A methionine on a loop, flanked by glycine and phenylalanine, marks the binding site on this target, a DUF2147 domain-containing protein from Candidatus Yanofskybacteria. A 93-residue minibinder meets that loop and the nearby strands with two helices.

Target sequence: MKKEYFLKCWVGPGMFPDERSICFKDKDGNDISGFVWAGAVDEENGLVRVDICNETLDVFLVTNGGWELFMSRRVWVPKDAIVIKNKEK

Starting binder: MSEAQREWLLYLYEIFHVLFPKAAGDEEKLAIAEAAAAIREILQEIKPEIAADLVREALAEMRKPGAGYEDLLAFRRRLRRVARRERAREGRQ

All structures and binding changes here come from computation, not experiment. Each variant is made from, and compared with, the best design so far, called the parent sequence. Substitutions are always in the binder.

How does Phe16Leu/Ala37Phe change predicted binding to the target? It erodes binding severely. Binder Phe16, on helix 1, rests against target Phe35, while Ala37, on helix 2, grazes target Gly14 and Met15. The variant cannot be placed reliably on the target. Losing an aromatic contact or crowding the loop could be responsible, but this pair does not separate the two.

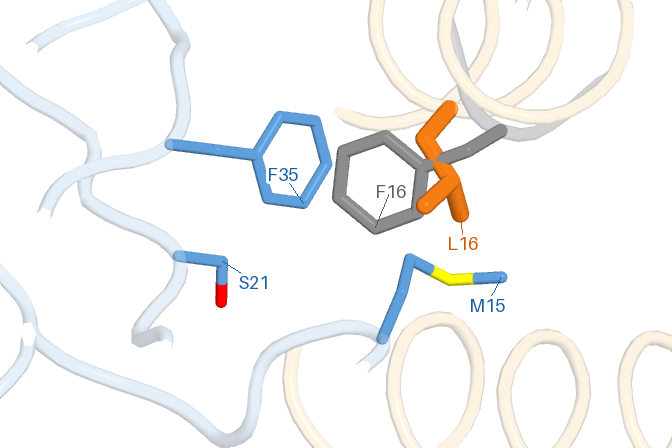
Phe16Leu, with the old side chain in gray, the new one in orange, and target Met15, Ser21 and Phe35 in blue. Throughout, dashed lines are the polar contacts of just the one model drawn; a bond that most other predictions lack is treated as absent in the text.

Is the Leu9Lys variant predicted to be a poorer binder than the parent sequence? Yes, a far poorer one. Binder Leu9, on helix 1, lies against target Phe16, and with lysine no dependable binding arrangement emerges. A charged, flexible side chain is probably a poor replacement for leucine beside this aromatic ring.

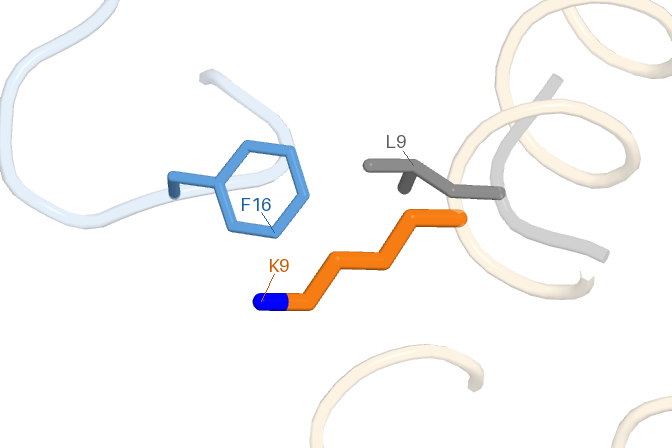
Leu9Lys beside target Phe16.

Is it fair to expect the Ala36Thr variant to outperform the parent sequence? Yes, it is predicted to bind better. Both side chains, on helix 2, touch target Met15, and the slightly larger threonine may fill the space beside it more fully. This variant becomes the parent sequence.

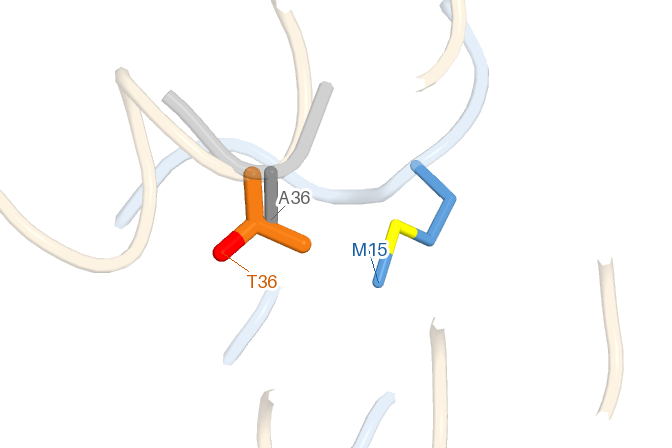
Ala36Thr beside target Met15.

Does Glu34Leu strengthen modelled binding? No, it gets much weaker. Binder Glu34, on helix 2, only brushes target Pro13, yet the leucine variant has no convincing placement on the target. So slight a contact does not explain so large a loss.

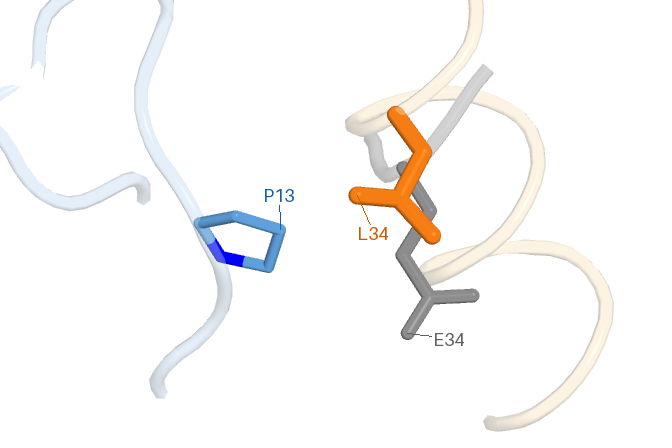
Glu34Leu near target Pro13.

Does predicted binding drop with Ala37Val? Yes, it drops sharply. Binder Ala37 just reaches target Gly14, and the valine variant yields no reliable complex. The helix may pass too close to the loop here to accommodate a branched side chain, which would also fit the earlier result with phenylalanine.

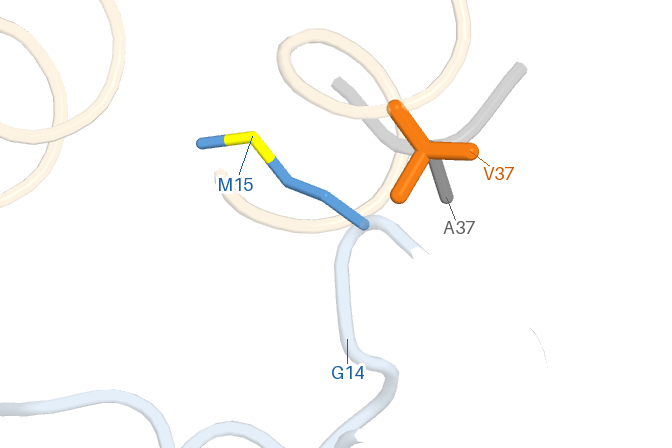
Ala37Val with target Gly14 and Met15.

What does Leu9Gly do to the modelled interaction? It loosens it greatly. Glycine removes the side chain that meets target Phe16, and the binder's position becomes uncertain. Together with the lysine result, this suggests a need for nonpolar bulk here, although glycine may also destabilize the helix.

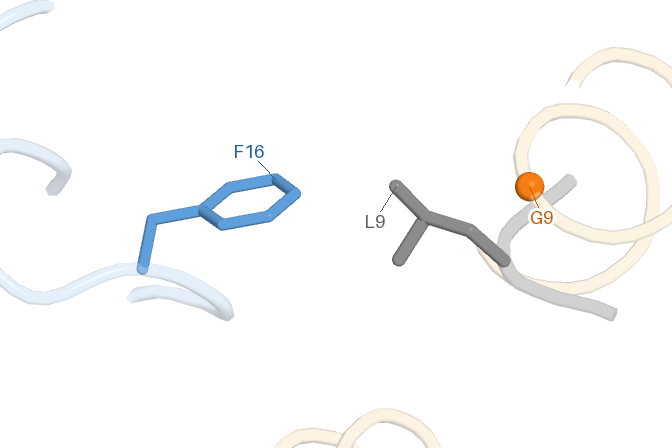
Leu9Gly next to target Phe16.

How does Phe20Met/Gln44Glu change predicted binding? It boosts it. On helix 1, binder Phe20 contacts target Trp10, Cys23 and Ser33, and methionine keeps the Trp10 and Cys23 contacts. Nearby, binder Phe16 now meets target Ser21, and binder His17 meets target Ser33, so the flexible methionine may let the helix settle against the strands. Binder position 44, on helix 2, makes no lasting contact before or after, but neither substitution is tested alone. Both are carried forward.

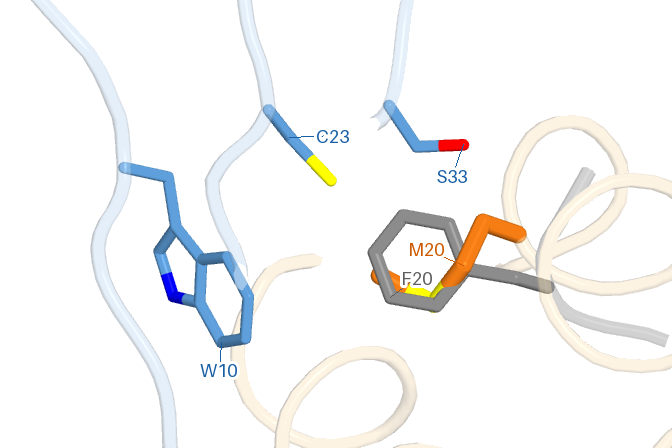
Phe20Met among target Trp10, Cys23 and Ser33.

Is the Leu12Lys/Glu34Ala variant expected to bind more poorly than the parent sequence? Yes, much more poorly. Binder Leu12, on helix 1, sits against target Met15, and binder Glu34 skims target Pro13. The variant gives no trustworthy complex. Putting a charge beside the methionine is a plausible cost, but replacing Glu34 has already proved damaging on its own, so either substitution could contribute.

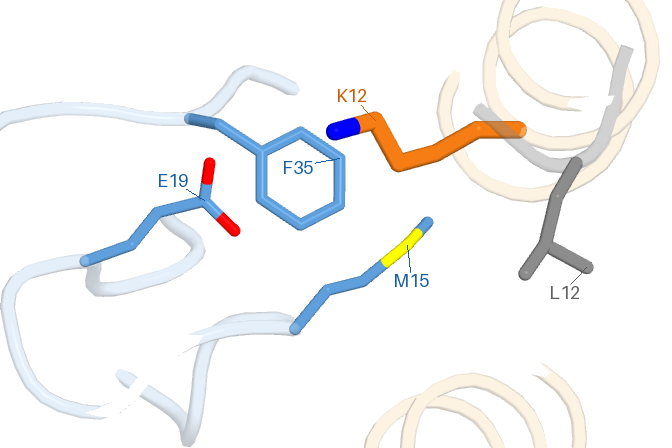
Leu12Lys, with the variant overlaid on the earlier design's pose, near target Met15, Glu19 and Phe35.

Would the Ala37Gly/Arg40Val variant be expected to outperform the parent sequence? No, it underperforms in predicted binding. Binder Arg40, on helix 2, hydrogen-bonds to the backbone of target Met15 and lies along target Met15 and Phe16. Valine keeps only the nonpolar contact with Met15, while glycine gives up alanine's light touch on the loop. The lost arginine contacts are a likely cause, though glycine may share the blame.

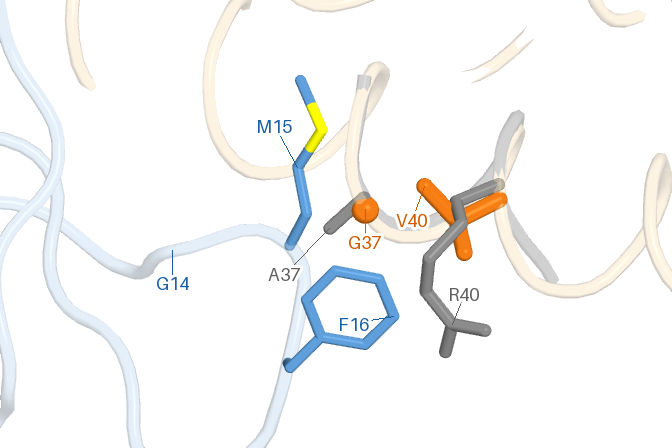
Ala37Gly/Arg40Val with target Gly14, Met15 and Phe16.

Does Tyr13Arg strengthen predicted binding? Yes, it does. Binder Tyr13, on helix 1, contacts target Met15, Glu19 and Phe35 and hydrogen-bonds to Glu19. Arginine still lies against Met15 and Phe35 but forms a salt bridge with Glu19. Its long stem apparently preserves the packing while its positive tip complements the acid. This variant becomes the parent sequence.

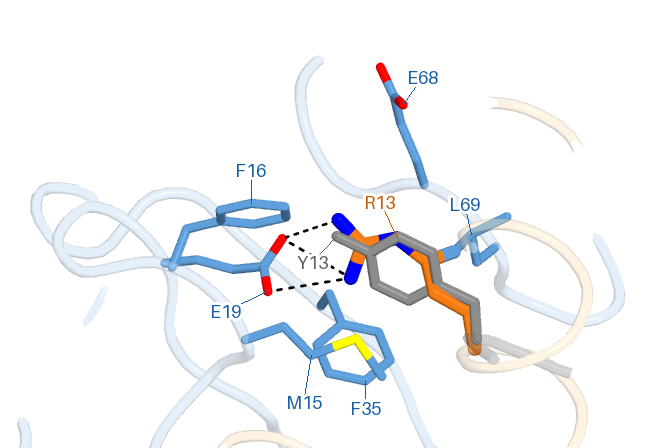
Tyr13Arg among target Met15, Phe16, Glu19, Phe35, Glu68 and Leu69.

Does computed binding fall with Leu9Val/Arg13Lys? Yes, it falls. Valine still touches target Phe16. Lysine retains the contacts with target Met15 and Phe35 and the salt bridge to target Glu19, and adds a bridge to target Glu68. These contacts do not explain the decline, though they show that a variant can gain a salt bridge and still fare worse.

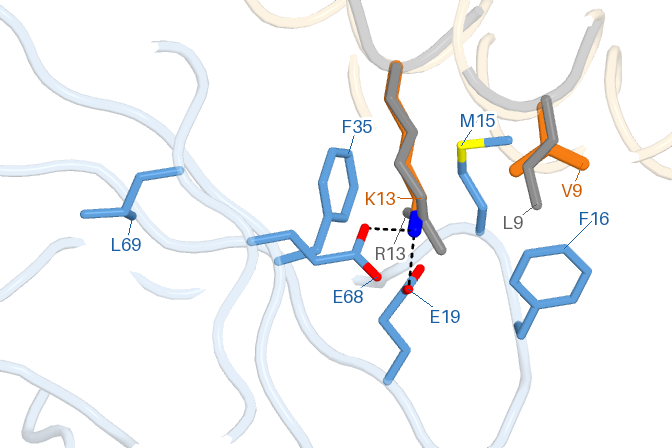
Leu9Val/Arg13Lys with target Met15, Phe16, Glu19, Phe35, Glu68 and Leu69.

What does Leu30Glu do to the predicted interaction? Nothing notable; it holds. Binder Leu30, on helix 2, leans on target Pro13, whereas glutamate only skims the target from Trp10 to Pro13. The leucine contact seems dispensable, but with no gain the parent sequence stays as it is.

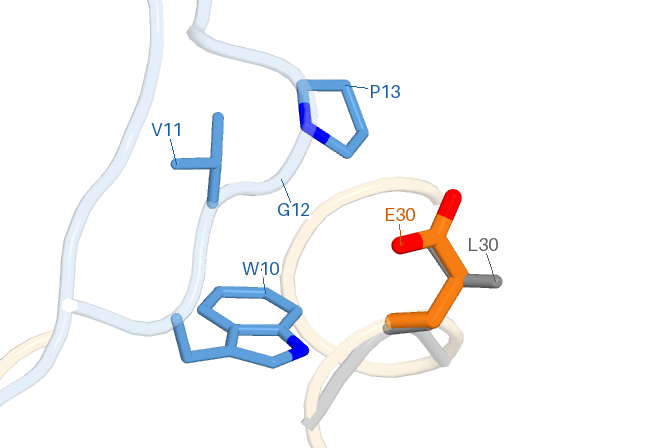
Leu30Glu alongside target Trp10, Val11, Gly12 and Pro13.

How does Thr36Tyr alter modelled binding? It erodes it badly. Tyrosine keeps threonine's contact with target Met15 and also reaches target Phe35, but elsewhere binder Pro21 loses contact with target Asp31. The large ring may shift the binder, overfilling a space that suits threonine.

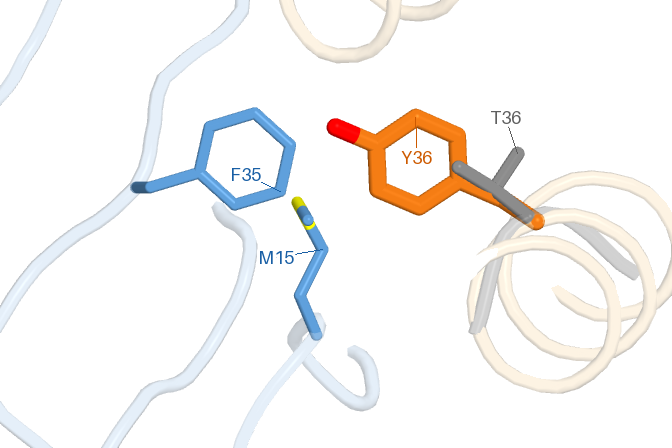
Thr36Tyr with target Met15 and Phe35.

Is the Leu12Tyr variant a poorer binder than the parent sequence? Yes, it is predicted to be far poorer. Both side chains contact target Met15, so the contacts alone give no reason. Tyrosine may be too large or too polar for this spot, and a penalty for polarity would also fit the earlier lysine variant.

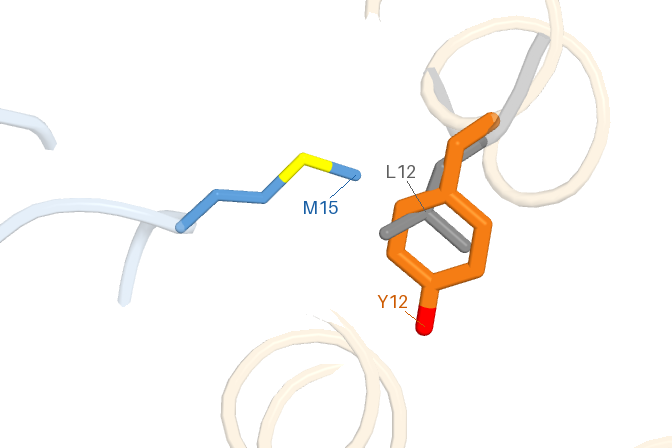
Leu12Tyr next to target Met15.

Can Phe16Leu alone be said to improve on the parent sequence? No, its predicted binding falls far short. Binder Phe16 spans target Ser21, Ser33 and Phe35, and with leucine no reliable complex is found. A broad, flat ring probably covers these strands in a way leucine cannot. This substitution may therefore have contributed to the loss with Phe16Leu/Ala37Phe too.

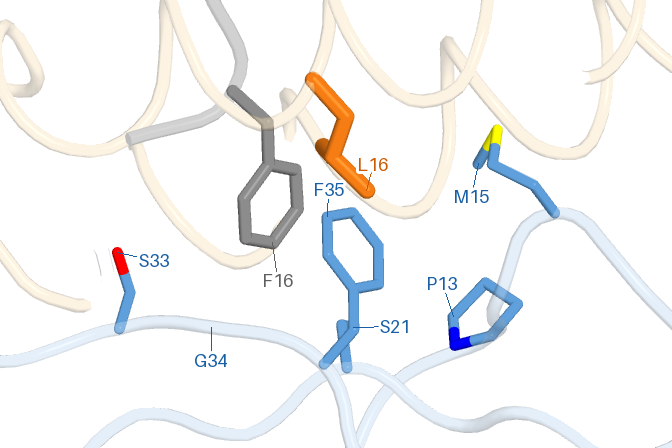
Phe16Leu among target Pro13, Met15, Ser21, Ser33, Gly34 and Phe35.

Does Leu10Ile strengthen computed binding? No, it stays about the same. Neither side chain, on helix 1, makes a persistent contact with the target, and exchanging similar nonpolar residues presumably disturbs little. The substitution is not kept.

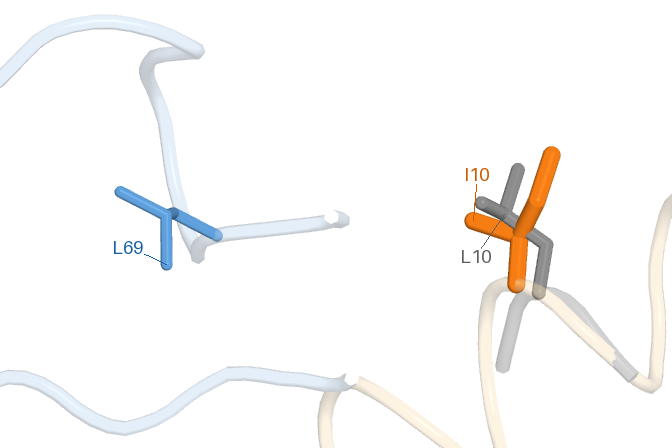
Leu10Ile shown with target Leu69.

The best design overall carries Tyr13Arg/Phe20Met/Ala36Thr/Gln44Glu. It is predicted to bind far better than the starting binder, and its interface is modelled with confidence.

Final binder: MSEAQREWLLYLREIFHVLMPKAAGDEEKLAIAEATAAIREILEEIKPEIAADLVREALAEMRKPGAGYEDLLAFRRRLRRVARRERAREGRQ

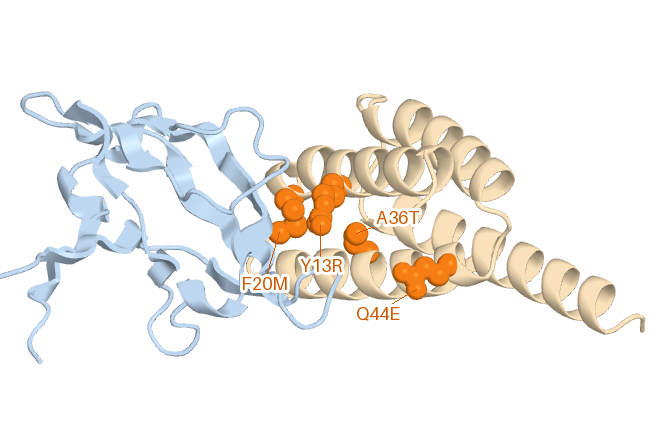
The final complex, with the target in pale blue, the binder in pale orange, and side chains that differ from the start as orange spheres.

The predictions favor a binder that fits closely around target Met15 and Phe16. On the binder, that means leucines at positions 9 and 12, a modest threonine at 36, a small alanine at 37, and probably arginine at 40 to reach the loop's backbone. Arginine at binder position 13 combines nonpolar contact with a salt bridge to target Glu19.

Over the target's strands, the predictions favor an aromatic ring at binder position 16 and methionine at 20, the latter tested only together with glutamate at 44. Binder positions 10 and 30 tolerate the substitutions tried, while Glu34 seems worth keeping for reasons the contacts leave open. The changes to avoid in the binder are lysine or glycine at 9, large polar side chains at 12, loss of the ring at 16, a bulky ring at 36, and added bulk at 37.